Mutating a nanobody against a DUF1330 protein

The target was a DUF1330 domain-containing protein from Gammaproteobacteria.

Target sequence: MAAYAIVDVHIFDIADYLDYQQALGPLLREAGARYLARGGEFEVFAGHMQPERLIILEFPSHDRLRQFFQGDDYQALLPQQEACCRACVIGVSGLPEPTLP

Starting nanobody, numbered sequentially along the chain: QVQLVESGGGLVQAGGSLRLSCAASGITISGYIMGWYRQAPGKERELVAGILILSNLTYYADSVKGRFTISRDNAKNTVYLQMNSLKPEDTAVYYCAAHSSGFDDADYWGQGTQVTVSS

Predicted starting complex, target first:
Amino acid sequence: MAAYAIVDVHIFDIADYLDYQQALGPLLREAGARYLARGGEFEVFAGHMQPERLIILEFPSHDRLRQFFQGDDYQALLPQQEACCRACVIGVSGLPEPTLP
Amino acid sequence: QVQLVESGGGLVQAGGSLRLSCAASGITISGYIMGWYRQAPGKERELVAGILILSNLTYYADSVKGRFTISRDNAKNTVYLQMNSLKPEDTAVYYCAAHSSGFDDADYWGQGTQVTVSS
């Protein structure tokens, strides 16, 4: 059952963010994650959300998502992330696939 | 097919100005971080200017601050680099780049345009 990381990133240093993305990419690939949305146009239809850059990552499971964000490799990148941006990250479980009788 | 096509390079005297253009096709630049890089002979490619299109956040390397300005025209799907007060050390091939795509996508790069600043 897939799980999804929903990320809102406020970037304040483009050069450092690009370096951070280069370091993050291989770790995400190793975790089996893939981008479903990566900074595209967005609209707020209701509420008070003020996102800047929305990212949606699909992970093979919630356990794999949790292991990634709580894991040593990602945690080691947090100082580099904090130097270039502020991020809000939420993990959410996907729906189970329908079971045919 | 994605293409980034740079234009506007050339030979200019020190103190002069040039405006580089990067016309994109196959992508919409609003979803990207657009960058101008340069590479002089025997040197590594360096990020000169960048823009996060959706928020209009910009970046400039220290060596060009106050002299170069990055801008965009979303309707023309084009990014510009206005280069003023050019110095001989600005001589390089200038490349346009579009950053941020899926795992299996590479960053997109233009072919480069030569800028030569004579003393």

All structures and effects here were computed by comparing predicted interfaces, and none was measured.

The first mutant was Gly102Ala/Asp105Pro, in the nanobody's CDR3. Gly102 had grazed the target's Tyr35 and Arg38, while Asp105 had no stable partner. The pair was expected to hurt. Ala102 settled against Tyr35, but packing on the target's Glu41 and Arg38 was lost elsewhere, perhaps because proline constrained the loop.

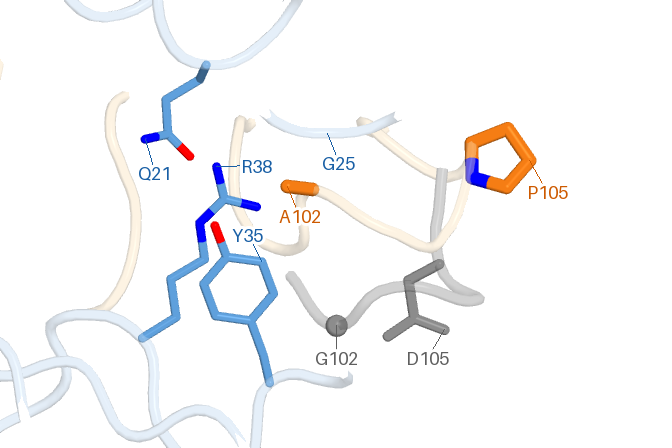
Gly102Ala/Asp105Pro overlaid near target Tyr35 and Arg38, with old side chains gray, new ones orange and target residues blue. The close-ups each come from a single predicted structure, whose polar contacts are dashed; the discussion ignores those that don't recur across predictions.

Ser55Thr/Phe103Trp changed a CDR2 serine with no lasting contact and a CDR3 ring resting on the target's Leu28 and Tyr35. Little difference was expected. Trp103 reached a broad hydrophobic patch, including target Val7, Leu24 and Phe69, but the nanobody shifted and lost packing on Glu41 and Arg38. Gains and losses may have cancelled.

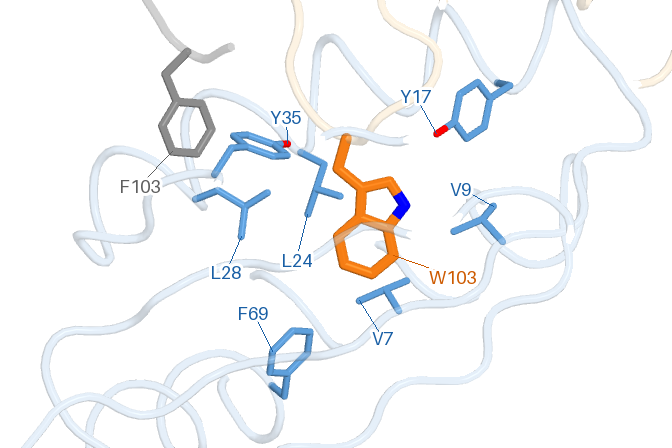
Phe103Trp overlaid among target Val7, Leu24, Leu28, Tyr35 and Phe69.

In CDR2, Gly50Lys/Leu52Val replaced a glycine that brushed the target's Ile14 and a leucine that lay against its Ile11. This was expected to hurt badly, and no reliable pose emerged. A long, charged lysine may not have fitted where glycine sat.

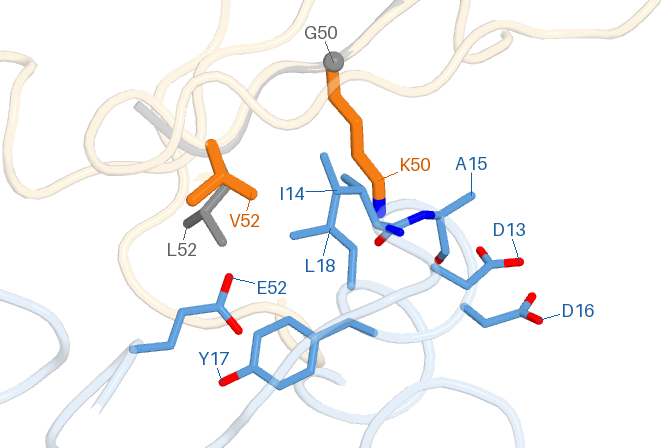
Gly50Lys/Leu52Val placed on the earlier pose, near target Ile14, Tyr17 and Glu52.

Next came Ser100Asp/Gly102Ala. Ser100 had packed against and hydrogen-bonded to the target's Arg38, which Gly102 only skimmed. The mutations were expected to help, and this design replaced the starting one as the reference, the best so far. Both new residues made backbone hydrogen bonds to Arg38, suggesting a better-seated loop, though neither could be credited alone.

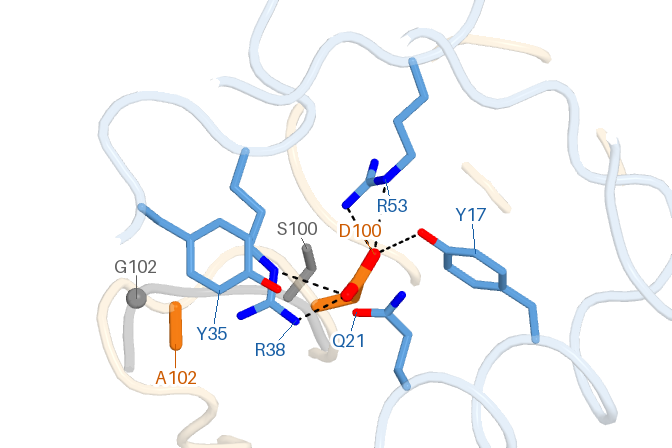
Ser100Asp/Gly102Ala beside target Tyr35, Arg38 and Arg53.

Leu54Thr/Leu57Val/Thr58Phe reworked CDR2. Leu54 had leaned on the target's Glu41, Leu57 had covered its Ile11, Phe12 and Ile14, and Thr58 had just reached Ile14. The trio was expected to hurt. Thr54 hydrogen-bonded to the backbone of target Glu52, Val57 kept only Ile14, and Phe58 added little. Shortening the leucines probably cost useful packing.

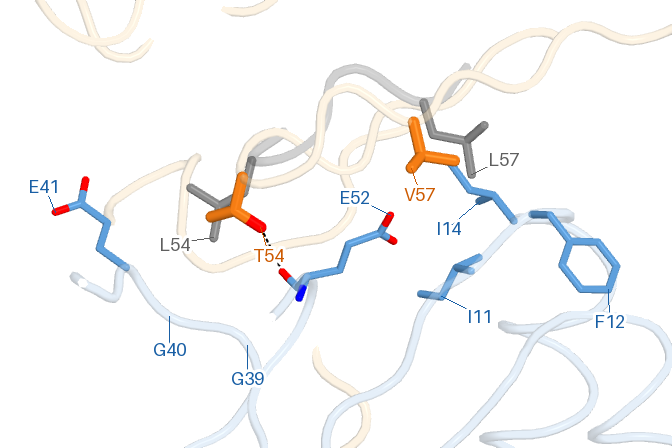
Leu54Thr and Leu57Val near target Ile11, Phe12, Ile14, Glu41 and Glu52.

Leu54Arg/Ser101Ala/Phe103Trp altered the leucine on target Glu41, a serine at the fringe of target Arg38 and Arg53, and a ring now lying on target Arg34. The expected effect was about neutral, so the reference stayed. Arg54 moved onto the target's Phe42, while Ala101 and Trp103 made only glancing contact. A backbone hydrogen bond gained to Arg53 may have offset one lost to Arg38.

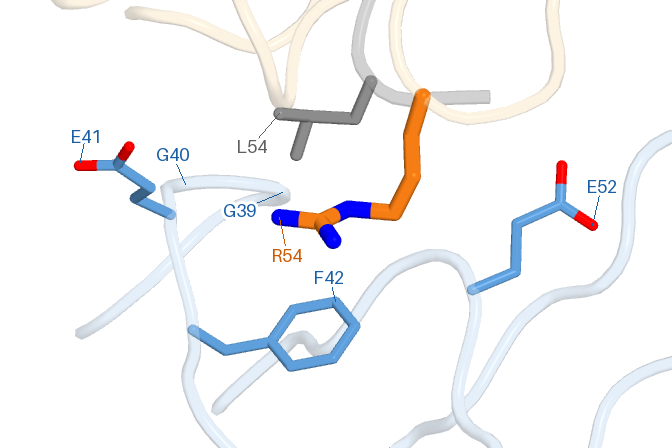
Leu54Arg beside target Glu41, Phe42 and Glu52.

Gly50Ser/Ser55Tyr enlarged the glycine near target Ile14 and a serine that held nothing steadily. The prediction was that it would hurt severely, with no trustworthy pose. Both Gly50 replacements had now gone this way, hinting at little room there, although the bulky tyrosine could also have been responsible.

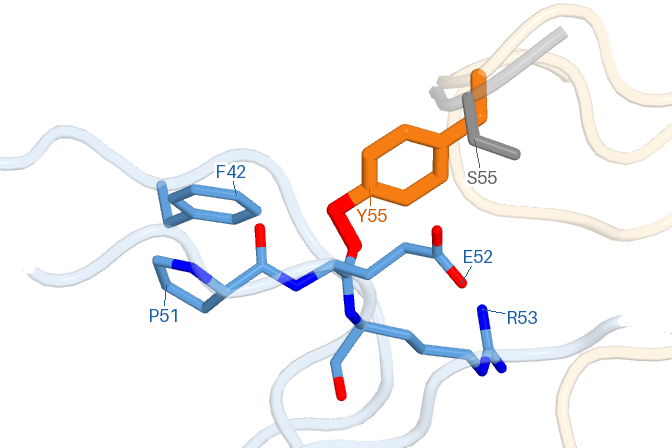
Ser55Tyr near target Phe42, Pro51, Glu52 and Arg53.

Leu54Phe/Asp100Asn/Ser101Gly changed the leucine on target Glu41, the aspartate bonded to target Arg38 and the loosely engaged serine beside it. Together they were expected to hurt. Phe54 lay on the target's Phe42 and Glu52, and Asn100 and Gly101 made backbone hydrogen bonds to its Arg53 and Tyr35. However, the nanobody's Ile33 lost target Leu18, so the new contacts may have displaced better ones.

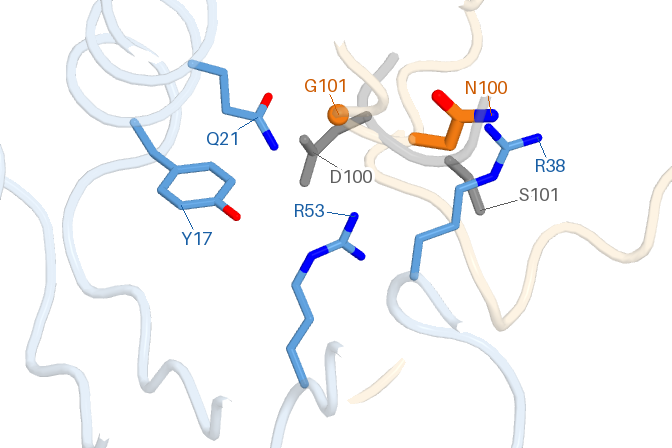
Asp100Asn/Ser101Gly near target Tyr17, Gln21, Arg38 and Arg53.

In Gly31Glu/Asp100Glu/Asp104Leu, the CDR1 glycine had skirted the target's Arg38 to Gly40 and Arg53, Asp100 had its backbone bond to Arg38, and Asp104 had grazed target Arg29. This mutant was also expected to hurt. Glu31 gained nothing, Glu100 traded the backbone bond for a salt bridge to Arg38, and Leu104 packed on Arg29. These contacts did not explain the decline.

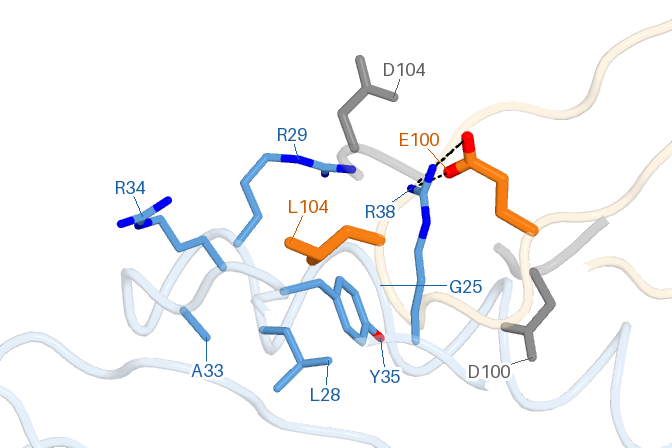
Asp100Glu and Asp104Leu near target Leu28, Arg29, Tyr35 and Arg38.

Gly31Leu/Ser55Thr revisited that lightly touching glycine and the unengaged CDR2 serine. The change was expected to hurt. Leu31 pressed against the target's Gly40, and Thr55 found no partner. Perhaps a side chain at position 31 crowded the target's loop.

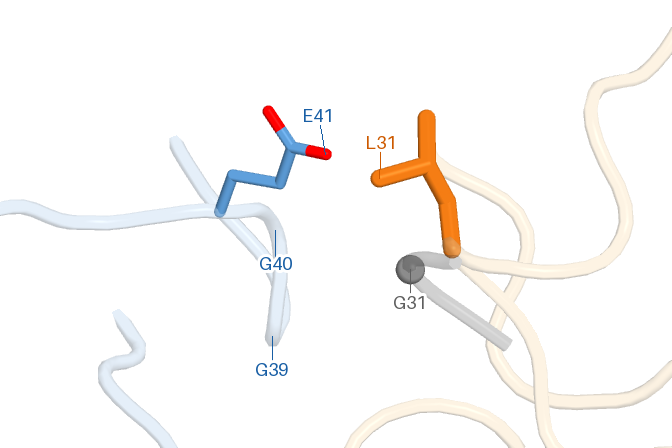
Gly31Leu beside target Gly39, Gly40 and Glu41.

Asp100Ser/Ser101Ala/Asp105Pro replaced the aspartate bonded to target Arg38, its weakly engaged neighbor, and Asp105, which now formed a salt bridge with target Arg29. The modelled effect was to hurt. Ala101 and Ala102 gained backbone hydrogen bonds to the target's Tyr17 and Gln21, but Ser100 hardly reached Arg38 and Pro105 lost the bridge. Removing two negative charges from an arginine-rich surface was a plausible cause.

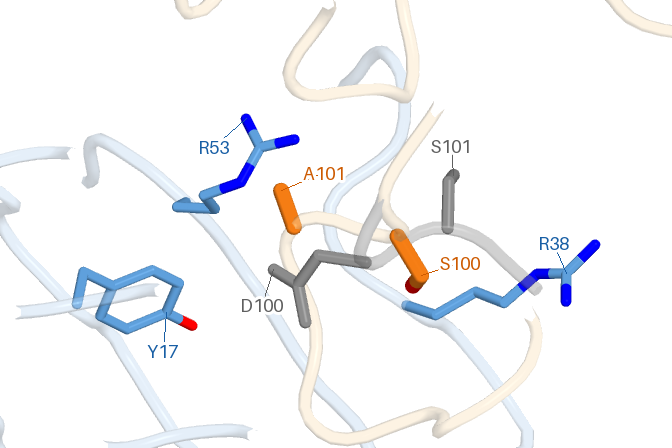
Asp100Ser/Ser101Ala overlaid near target Tyr17, Arg38 and Arg53.

Gly31Thr/Leu57Ile paired the glycine near the target's Gly39 and Gly40 with the leucine spanning its Ile11, Phe12 and Ile14. These mutations were expected to hurt. Thr31 made no steady contact, Asp100 lost its bond to target Arg38, and Ile57 held only Ile14. As with valine, branching close to the backbone seemed to reduce reach.

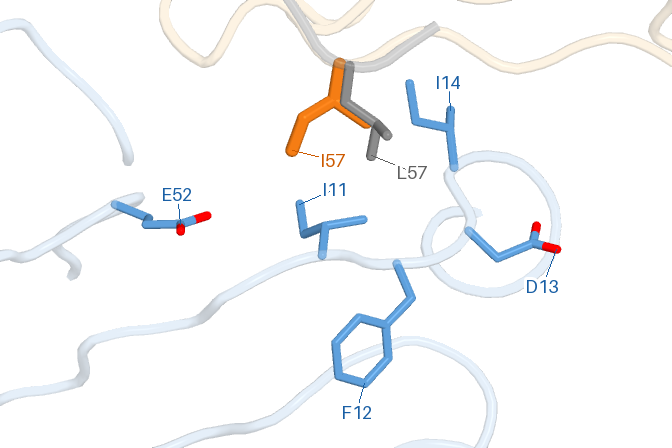
Leu57Ile near target Ile11, Phe12 and Ile14.

With Leu52His/Phe103Trp/Ala106Ser, the old leucine had rested on the target's Ile11 and Arg53, the phenylalanine on its Arg34, and the alanine on nothing consistently. The combination was expected to help and became the reference. His52 kept both contacts and added a hydrogen bond to Arg53, Trp103 lay on target Tyr35, and Ser106 stayed free. Histidine's compact, polar ring may have suited this mixed surface, though its contribution was not isolated.

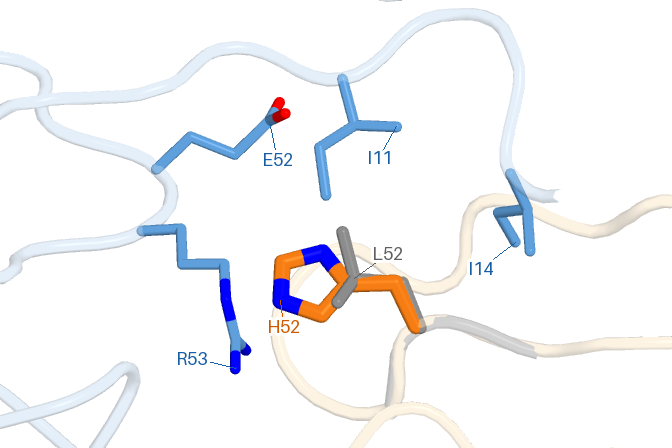
Leu52His among target Ile11, Ile14, Glu52 and Arg53.

His52Trp/Asp105Gln replaced that histidine and an aspartate now bridging the target's Arg29 and Arg38. It was expected to hurt a great deal. Trp52 packed on target Glu52 and Arg53 but lost Ile11 and the hydrogen bond, while neutral Gln105 lay on target Tyr35 with neither salt bridge. An oversized ring and the missing charge could both have contributed.

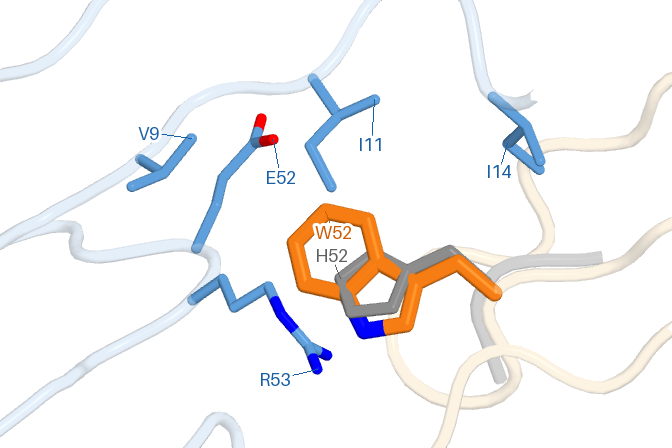
His52Trp near target Ile11, Glu52 and Arg53.

Asp100Tyr/Ser101Asn changed a well-connected residue: in this reference, Asp100 formed salt bridges with the target's Arg38 and Arg53, hydrogen-bonded to its Tyr17 and touched its Gln21. Ser101 only brushed Arg38. The pair was expected to help, giving a new reference. Tyr100 spread across target Leu18, Gln21 and Arg38, and Asn101 made a backbone hydrogen bond to Arg38. Aromatic packing and that bond apparently outweighed the lost charge.

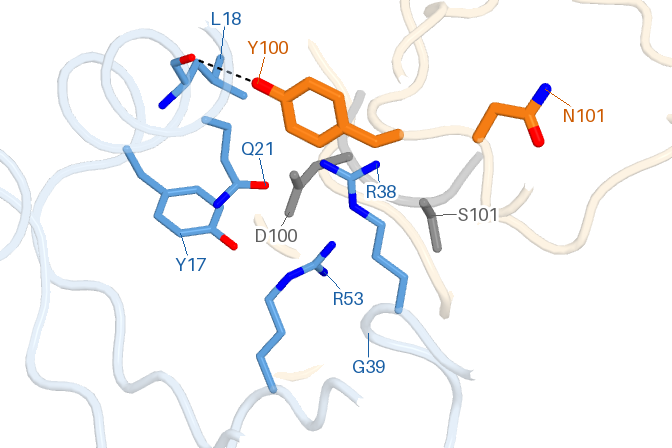
Asp100Tyr/Ser101Asn near target Leu18, Gln21, Arg38 and Arg53.

Leu54Arg/Asn101Ala removed that asparagine and the leucine now resting on the target's Glu41 and Phe42. A large harmful effect was expected. Arg54 kept only Phe42, Ala101 disengaged, and the nanobody's Ser30 and His52 lost packing on target Glu41 and Arg53, despite some new contacts nearby. Arg54 had appeared in a neutral mutant earlier, so losing Asn101, or the changed surroundings, may have mattered more.

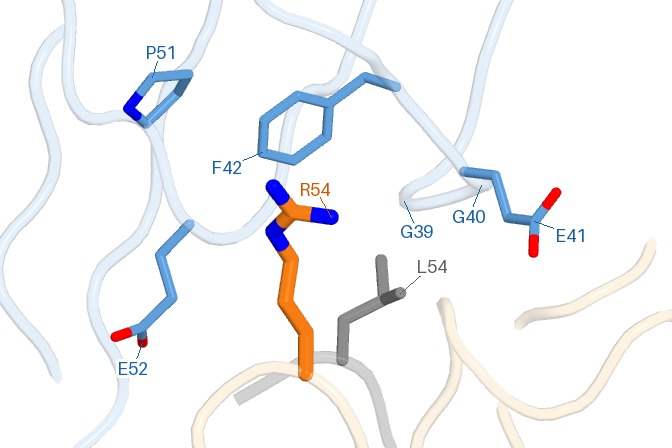
Leu54Arg near target Gly40, Glu41, Phe42 and Glu52.

The best design overall was therefore the reference made by Asp100Tyr/Ser101Asn. Relative to the start it carried Leu52His/Ser100Tyr/Ser101Asn/Gly102Ala/Phe103Trp/Ala106Ser, and it was predicted to be far better, with a confidently modelled interface.

Final sequence: QVQLVESGGGLVQAGGSLRLSCAASGITISGYIMGWYRQAPGKERELVAGIHILSNLTYYADSVKGRFTISRDNAKNTVYLQMNSLKPEDTAVYYCAAHYNAWDDSDYWGQGTQVTVSS

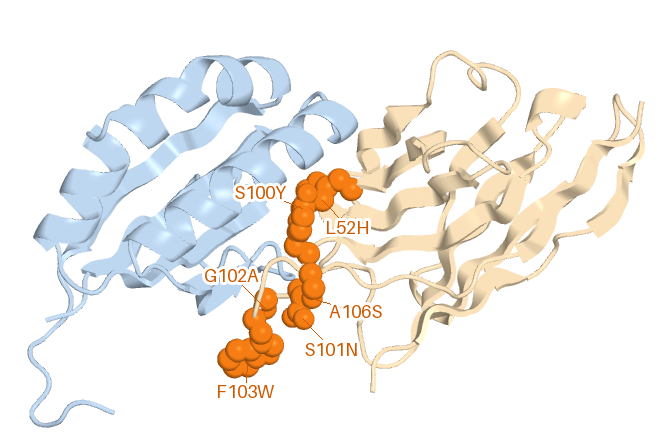
The final complex, with the target pale blue, the nanobody pale orange and side chains that differ from the start as orange spheres.

For this target, the predictions favored hydrophobic cover over its Ile11, Phe12, Ile14, Ala15, Tyr17 and Leu18, supplied by the nanobody's Ile33, Leu47, Leu57, Tyr59 and His99. They favored a compact polar ring at nanobody position 52 against target Ile11 and Arg53, and Ser30 and Leu54 against target Glu41. Around the target's Arg38, they preferred tyrosine at position 100 for packing, asparagine at 101 with its backbone hydrogen bond, and aspartate at 105, whose charge also engaged target Arg29.

The changes to avoid, though always tested alongside others, were replacing the nanobody's Gly31 or Gly50, putting valine or isoleucine at 57, putting tryptophan at 52, and removing the charge at 105.